The binding site on this transglycosylase SLT domain-containing protein from Pseudomonadota posed a problem of mixed chemistry. Leucines, valines, alanines and a tryptophan offered greasy surfaces to cover, but among them lay polar side chains and exposed backbone, which are costly to bury without hydrogen-bonding partners. All structures and binding effects described here were computed, not measured.

Target sequence: MGPITLNAIEECAPKVAAVTMAAIVQQESGGNPLALHDNTTGQSYRPASLAEAARLARTLIQAGHSVDLGLAQINSRNLPALGLGADQVFDPCSNLRAAQVILLGAWSQSGGSLRGALSAYNTGTTNMFH

The starting design was an 89-residue minibinder that met the target with its N-terminal loop and first two helices.

Starting sequence: EKDEIVAPMKERPGGPIMDRNMIIEYQEAQFKIAELPEEAREKGAEMFEEITELAYEGLRTEDPEKRKEIKEEIKKKLAELQKFIEEAR

The predicted pose of the binder on its target:
Amino acid sequence: MGPITLNAIEECAPKVAAVTMAAIVQQESGGNPLALHDNTTGQSYRPASLAEAARLARTLIQAGHSVDLGLAQINSRNLPALGLGADQVFDPCSNLRAAQVILLGAWSQSGGSLRGALSAYNTGTTNMFH
Amino acid sequence: EKDEIVAPMKERPGGPIMDRNMIIEYQEAQFKIAELPEEAREKGAEMFEEITELAYEGLRTEDPEKRKEIKEEIKKKLAELQKFIEEAR
């Protein structure tokens, strides 16, 4: 898996500034598209493949855990509203598009503030995106 | 557009070029500029682009003292942009 470029970010998430998304990706996953963090247990995982990441994420979600998934560390609770399965959310472009949807929704729902959405997504740590 | 890599940025002395609050303000500014009266959008976009260029310079900068200087300049320009937006609304 090659590093994510600013051009790829612009293609997948064109409605959010590429600098913003790049900062989120760096802070959340360090650019690792397979990053998985279990908020329920505190355990971090770095699966070797998309298939392994998806299998692990499905197992943890079915066990009722809160998990953060992929480049932007999309929390599992957002998957139903986004129409994403665990296997889709680890795809780099799908993950970035999900992050864009969340940010745009936060802007729309908050009446012009992104701060609330960032607080709403992260229940275990201070996290600039969630 | 840029073909520059969003390389895994290992933690660098001096911290990130944009902290959480700055990223929030920067992205909110972009959304707000799109909602300004048409005659103000070009100036807002120019001010926003200036900040973007500083952020890209920061991504290319390894010197922690220079990175801190860039961060402070971005803070100053964000404040100027926010004031411009408020006055143009």
């Amino acid at each position: 898996m090659g590093p994510i470029t600013l051009n790829a970010i612009e293609e997948c998430a064109p409605k959010v500034a590429a600098v913003t998304m790049a900062a989120i990706v760096q802070q959340e996953s360090g650019g690792n598209p397979l990053a998985l963090h279990d908020n329920t247990t505190g355990q971090s995982y770095r699966p070797a493949s998309l298939a392994e990441a998806a299998r692990l994420a499905r197992t943890l979600i079915q066990a009722g855990h809160s998990v953060d998934l992929g480049l932007a560390q999309i929390n599992s609770r957002n998957l139903p509203a986004l129409g994403l399965g665990a296997d889709q959310v680890f795809d780099p472009c799908s993950n970035l598009r999900a992050a864009q949807v969340i940010l745009l929704g936060a802007w729309s729902q908050s009446g012009g503030s992104l701060r609330g959405a960032l607080s709403a997504y992260n229940t275990g740590t201070t996290n600039m995106f969630h | 557009e840029k073909d520059e890599i969003v390389a895994p940025m290992k933690e660098r002395p001096g911290g990130p070029i944009m902290d959480r609050n700055m990223i929030i303000e920067y992205q909110e500014a972009q959304f707000k500029i799109a909602e300004l009266p048409e005659e103000a959008r070009e100036k807002g976009a120019e001010m926003f682009e200036e900040i973007t260029e500083l952020a890209y310079e920061g991504l290319r900068t390894e010197d922690p003292e220079k990175r801190k200087e860039i961060k402070e300049e971005i803070k100053k320009k964000l404040a100027e942009l926010q004031k411009f937006i408020e006055e143009a609304r």

## Mutant 1

With M9->K/E28->P, predicted binding fell sharply, and no reliable pose emerged. The binder's loop residue M9 had rested on target Q26, while E28, in helix 1, had lain against target W107 and L114 and hydrogen-bonded to the L114 backbone. Proline cannot supply that bond and distorts helices, though the lysine may have contributed too.

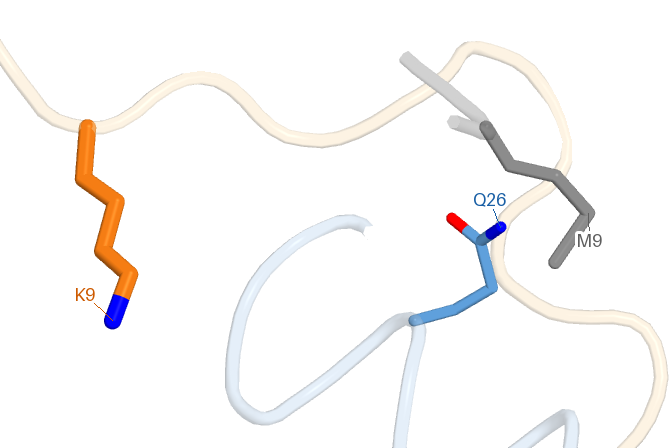
M9->K overlaid on the earlier pose near target Q26, with the old side chain gray, the new one orange and target residues blue. Each close-up shows one of several predicted models, with close polar atoms joined by dashes; the text follows the consensus of the predictions, so the two can differ.

## Mutant 2

The modelled interface of I24->G was far worse than the starting design's. In helix 1, the isoleucine had nestled against target R115 and L118; without it, the binder could not be placed with confidence. Glycine probably both emptied that space and loosened the helix.

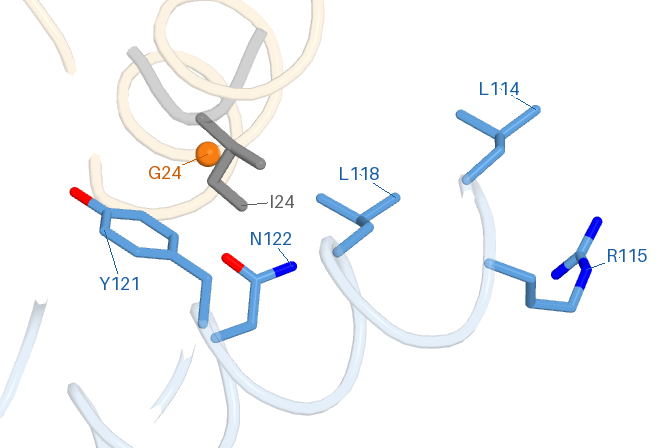
I24->G with target L114, R115 and L118.

## Mutant 3

Taken alone, E35->R appeared strongly unfavorable for predicted binding, leaving the pose uncertain. The helix 1 glutamate had hydrogen-bonded to target W107. Tryptophan's ring NH needs an acceptor, and arginine offers only donors, a plausible source of the loss.

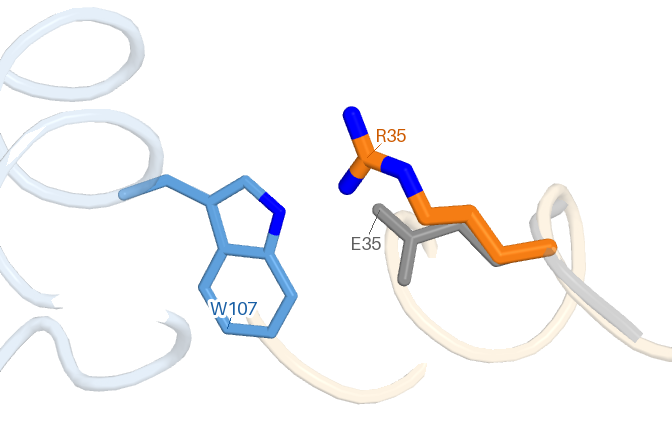
E35->R overlaid on the earlier pose beside target W107.

## Mutant 4

The E4->I variant was predicted to engage the target more strongly and became the current lead. This loop position kept its backbone hydrogen bond to target L6 and now also leaned on that leucine, a natural partner for isoleucine. Binder A7 gained a backbone bond to target I4, suggesting a better-seated loop.

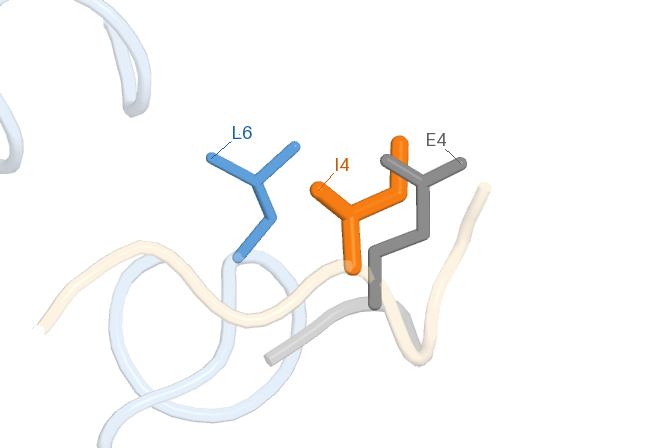
E4->I beside target L6.

## Mutant 5

R20->S/Q82->E brought essentially no change in computed affinity and was not kept. In the current lead, neither R20 in helix 1 nor Q82 in helix 3 touched the target consistently, and nor did their replacements.

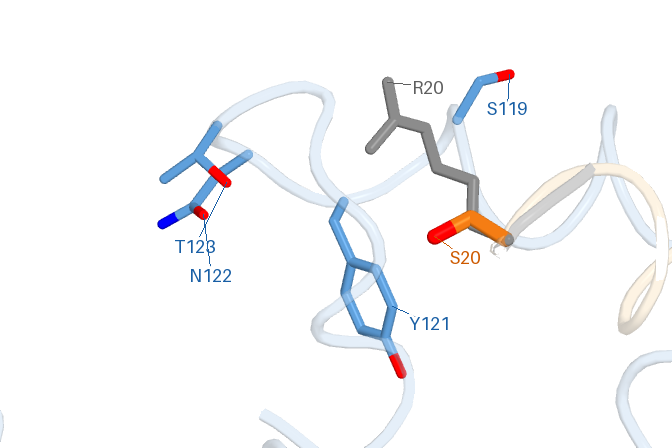
R20->S near target S119, Y121, N122 and T123.

## Mutant 6

E28->F was expected to lower affinity greatly. The ring reached target W107 and A117, but gave up the glutamate's contacts with S113 and L114, including the backbone hydrogen bond. Binder N21 also lost its bond to target R115. Extra hydrophobic surface apparently could not replace a well-placed acceptor.

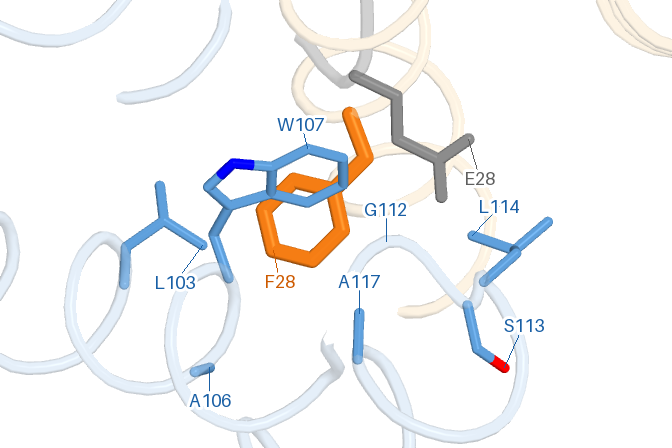
E28->F among target W107, S113, L114 and A117.

## Mutant 7

With I5->T/R20->S, predicted binding was enhanced, and this mutant became the current lead. The binder's new threonine sat on target P3, as isoleucine had, while S20 only grazed target M128. Nearby in the loop, binder D3 gained hydrogen bonds to target T5 and the L6 backbone, although A7 lost its bond to target I4. The neutral showing of R20->S in mutant 5 points toward the threonine, but that change was not tested alone.

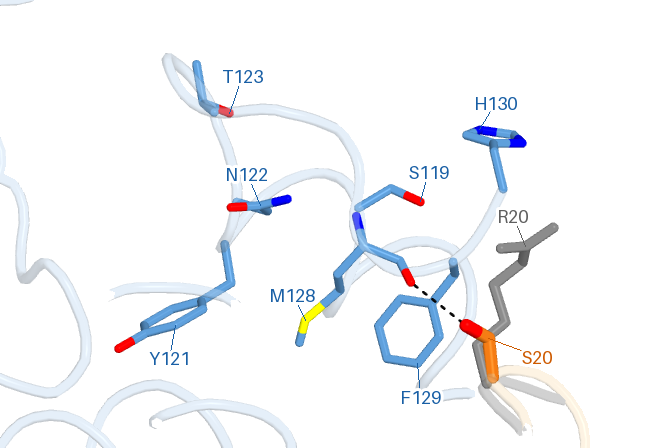
R20->S near target N122, M128 and F129.

## Mutant 8

The modelled interface of F48->H was worse than the current lead's. From helix 2, phenylalanine had covered target A17, which the histidine scarcely reached. A smaller, more polar ring is probably a poorer match for alanine's methyl group.

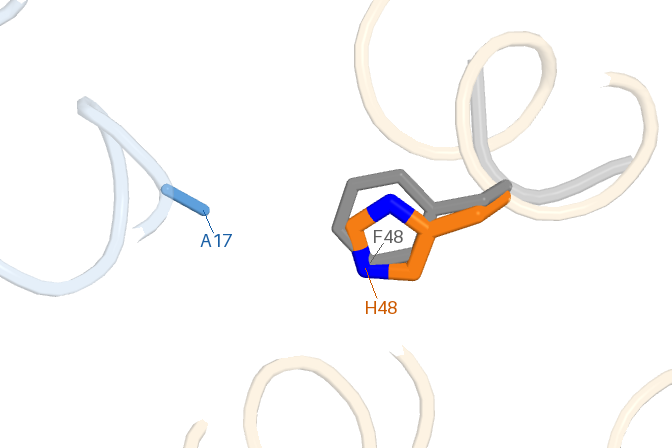
F48->H beside target A17.

## Mutant 9

Taken together, S20->Y/E28->D appeared to disfavor predicted binding heavily, with no dependable pose. Binder S20 had only brushed the target, whereas E28 bonded to the target's L114 backbone. Aspartate keeps the charge but is one carbon shorter and may have fallen short, though this pair could not separate the two changes.

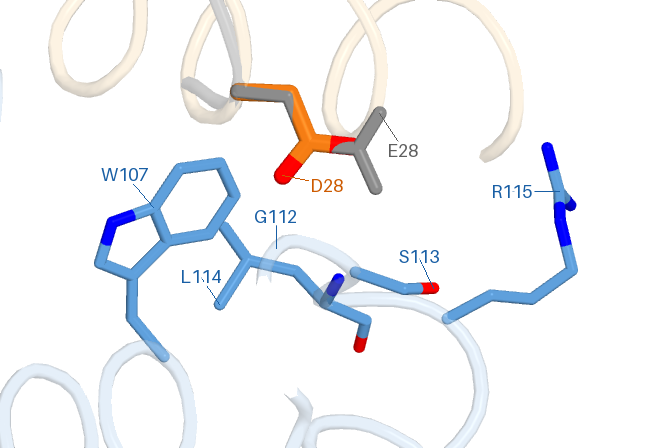
E28->D overlaid on the earlier pose near target W107, S113 and L114.

## Mutant 10

The S20->Y variant was predicted to bind less strongly than the current lead. Tyrosine found target Q27, but binder D3 lost its bonds to target T5 and the L6 backbone; the contacts do not explain that link. The drop was milder than in mutant 9, implicating the aspartate there.

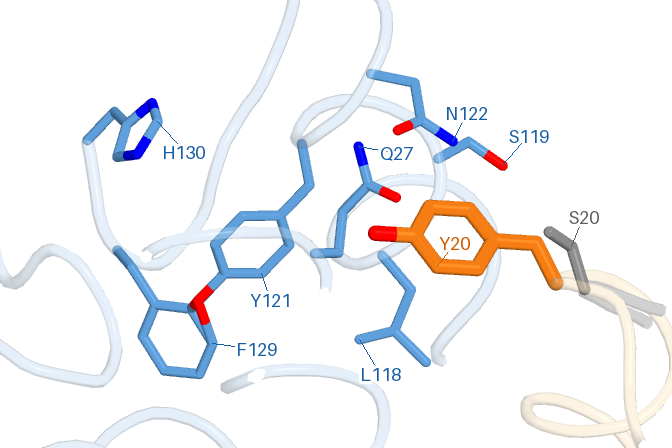
S20->Y near target Q27, Y121 and F129.

## Mutant 11

S20->Y/E28->M produced a large loss in computed affinity and no trustworthy pose. Since the tyrosine alone had cost less, methionine likely added to the damage. It roughly matches glutamate in length, but is a poor acceptor for the target's L114 backbone.

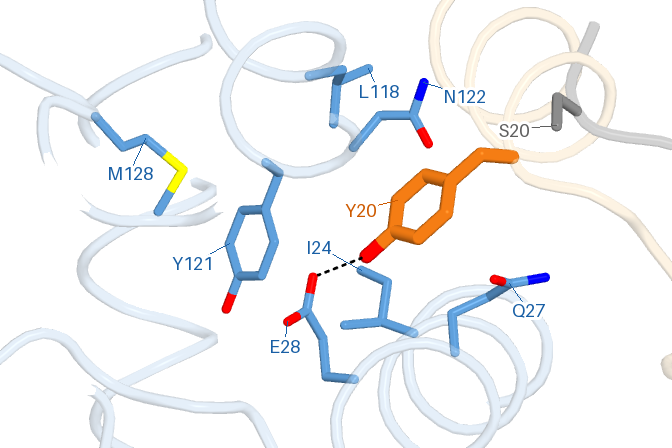
S20->Y near target Q27, Y121 and M128.

## Mutant 12

Q27->H/Y56->K was expected to lower affinity steeply, and the pose became uncertain. In helix 1, binder Q27 had hydrogen-bonded to target T20 and the A17 backbone while lying against V16 and L114. In helix 2, Y56 had covered target L6 and V19. Histidine may have missed the amide's geometry, and lysine brought charge to a greasy patch; either could be responsible.

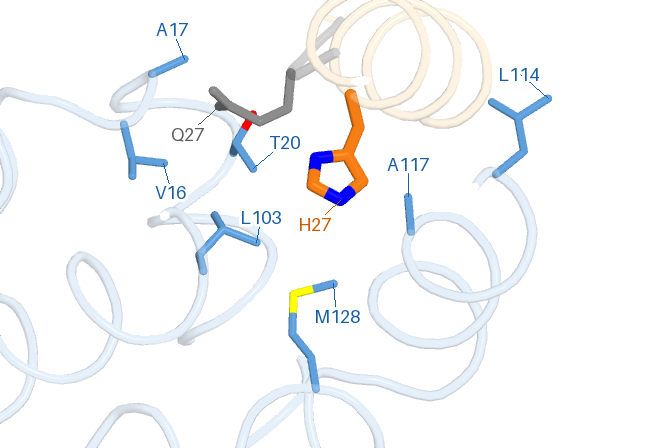
Q27->H among target V16, A17, T20 and L114.

## Mutant 13

With D3->A/Q27->L, predicted binding was greatly diminished, and no convincing complex formed in the model. Binder D3 had hydrogen-bonded to target T5, L6 and N7, and Q27 to target A17 and T20. Neither new side chain can make such bonds, so two polar anchors went at once and their shares remain unknown.

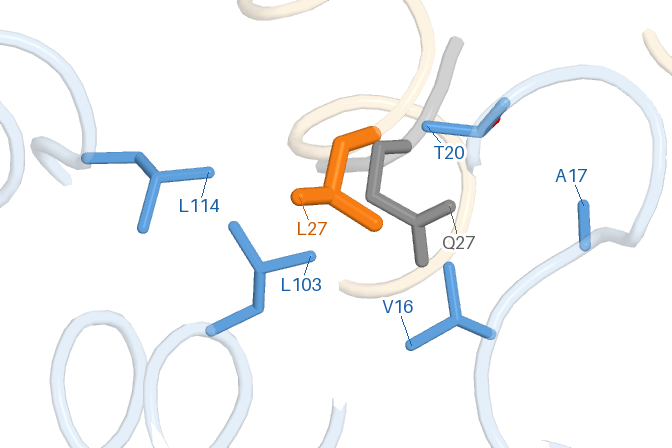
Q27->L among target V16, A17, T20 and L114.

## Mutant 14

The modelled interface of T5->N/K32->R fell below the current lead's. Asparagine still met target P3, and the helix 1 arginine kept lysine's contact with target W107 while adding a bond to the G112 backbone. However, binder D3 lost bonds to target T5, L6 and N7. A disturbed loop may have outweighed the gain, though neither change was isolated.

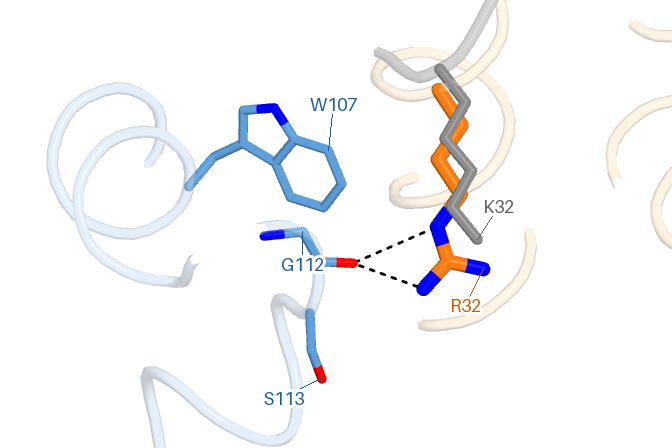
K32->R near target W107, G112 and S113.

## Mutant 15

On its own, M9->F appeared neutral for predicted binding and was not carried forward. Where methionine had touched only target Q26, the ring also reached L6, V19, A22 and A23. Binder A7 lost its backbone bond to target Q26, perhaps cancelling the benefit of the wider packing.

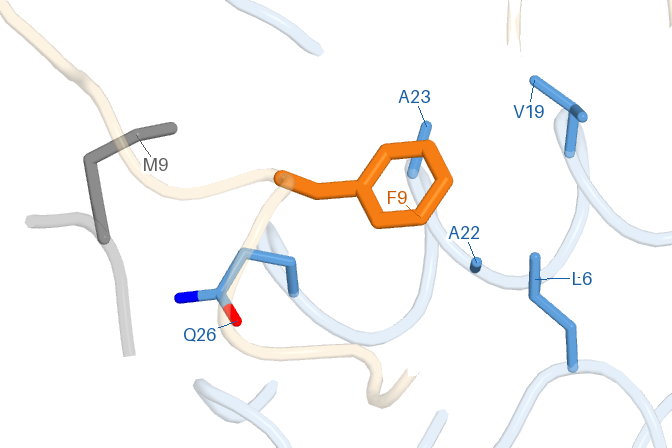
M9->F among target L6, V19, A22, A23 and Q26, with the old binder overlaid on the new pose.

## Mutant 16

The M9->Y/A55->M variant was predicted to bind far more weakly than the current lead. Tyrosine left target Q26 and only skimmed A22, while the helix 2 methionine met target V19, as alanine had. Binder D3 again lost bonds to target T5 and L6. Given that phenylalanine was tolerated, the tyrosine's hydroxyl or the extra bulk at position 55 may have been the obstacle.

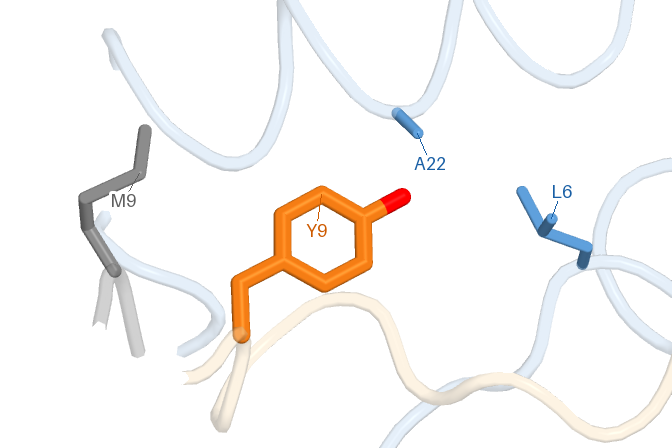
M9->Y near target L6 and A22, with the old binder overlaid on the new pose.

## Mutant 17

F31->Y caused a large loss in computed affinity, with no well-defined pose. The helix 1 phenylalanine had sat against target L104, W107 and L114. An added hydroxyl probably lacked either room or a polar partner in that hydrophobic pocket.

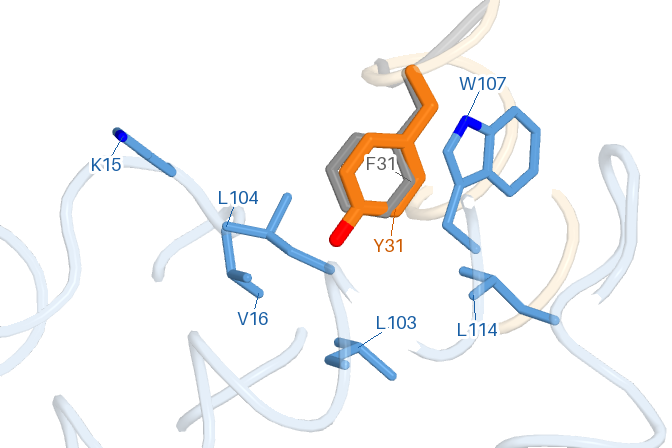
F31->Y overlaid on the earlier pose among target L104, W107 and L114.

## What the target wants

The best design was mutant 7, carrying E4->I/I5->T/R20->S. It was predicted to bind better than the starting design, with a confidently modelled interface.

Final sequence: EKDITVAPMKERPGGPIMDSNMIIEYQEAQFKIAELPEEAREKGAEMFEEITELAYEGLRTEDPEKRKEIKEEIKKKLAELQKFIEEAR

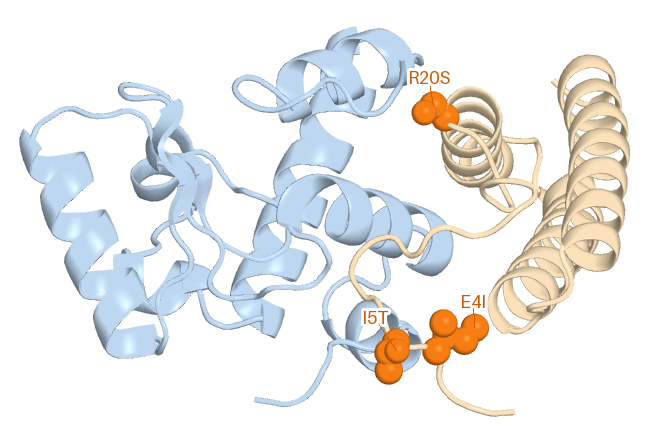
The final complex, with the target pale blue, the binder pale orange and the side chains that differ from the start as orange spheres.

The predictions favor a binder whose helix 1 combines snug hydrophobic side chains with precisely placed polar ones. Binder I24 should cover target R115 and L118, and F31 should fill the pocket by target L104, W107 and L114. Glutamates suit binder positions 28 and 35, bonding to the target's L114 backbone and W107; every mutant that replaced either fared much worse. Binder Q27, bonded to target A17 and T20, also looks worth keeping, though it was only changed in pairs.

In the binder's loop, the predictions favor isoleucine at position 4 against target L6, threonine at 5 together with serine at 20, and intact hydrogen bonds from D3. Position 9 accepted methionine or phenylalanine, and helix 2 did better with phenylalanine than histidine over target A17. The changes to avoid are glycine at binder position 24, tyrosine at 20 or 31, and trading a hydrogen bond for extra bulk.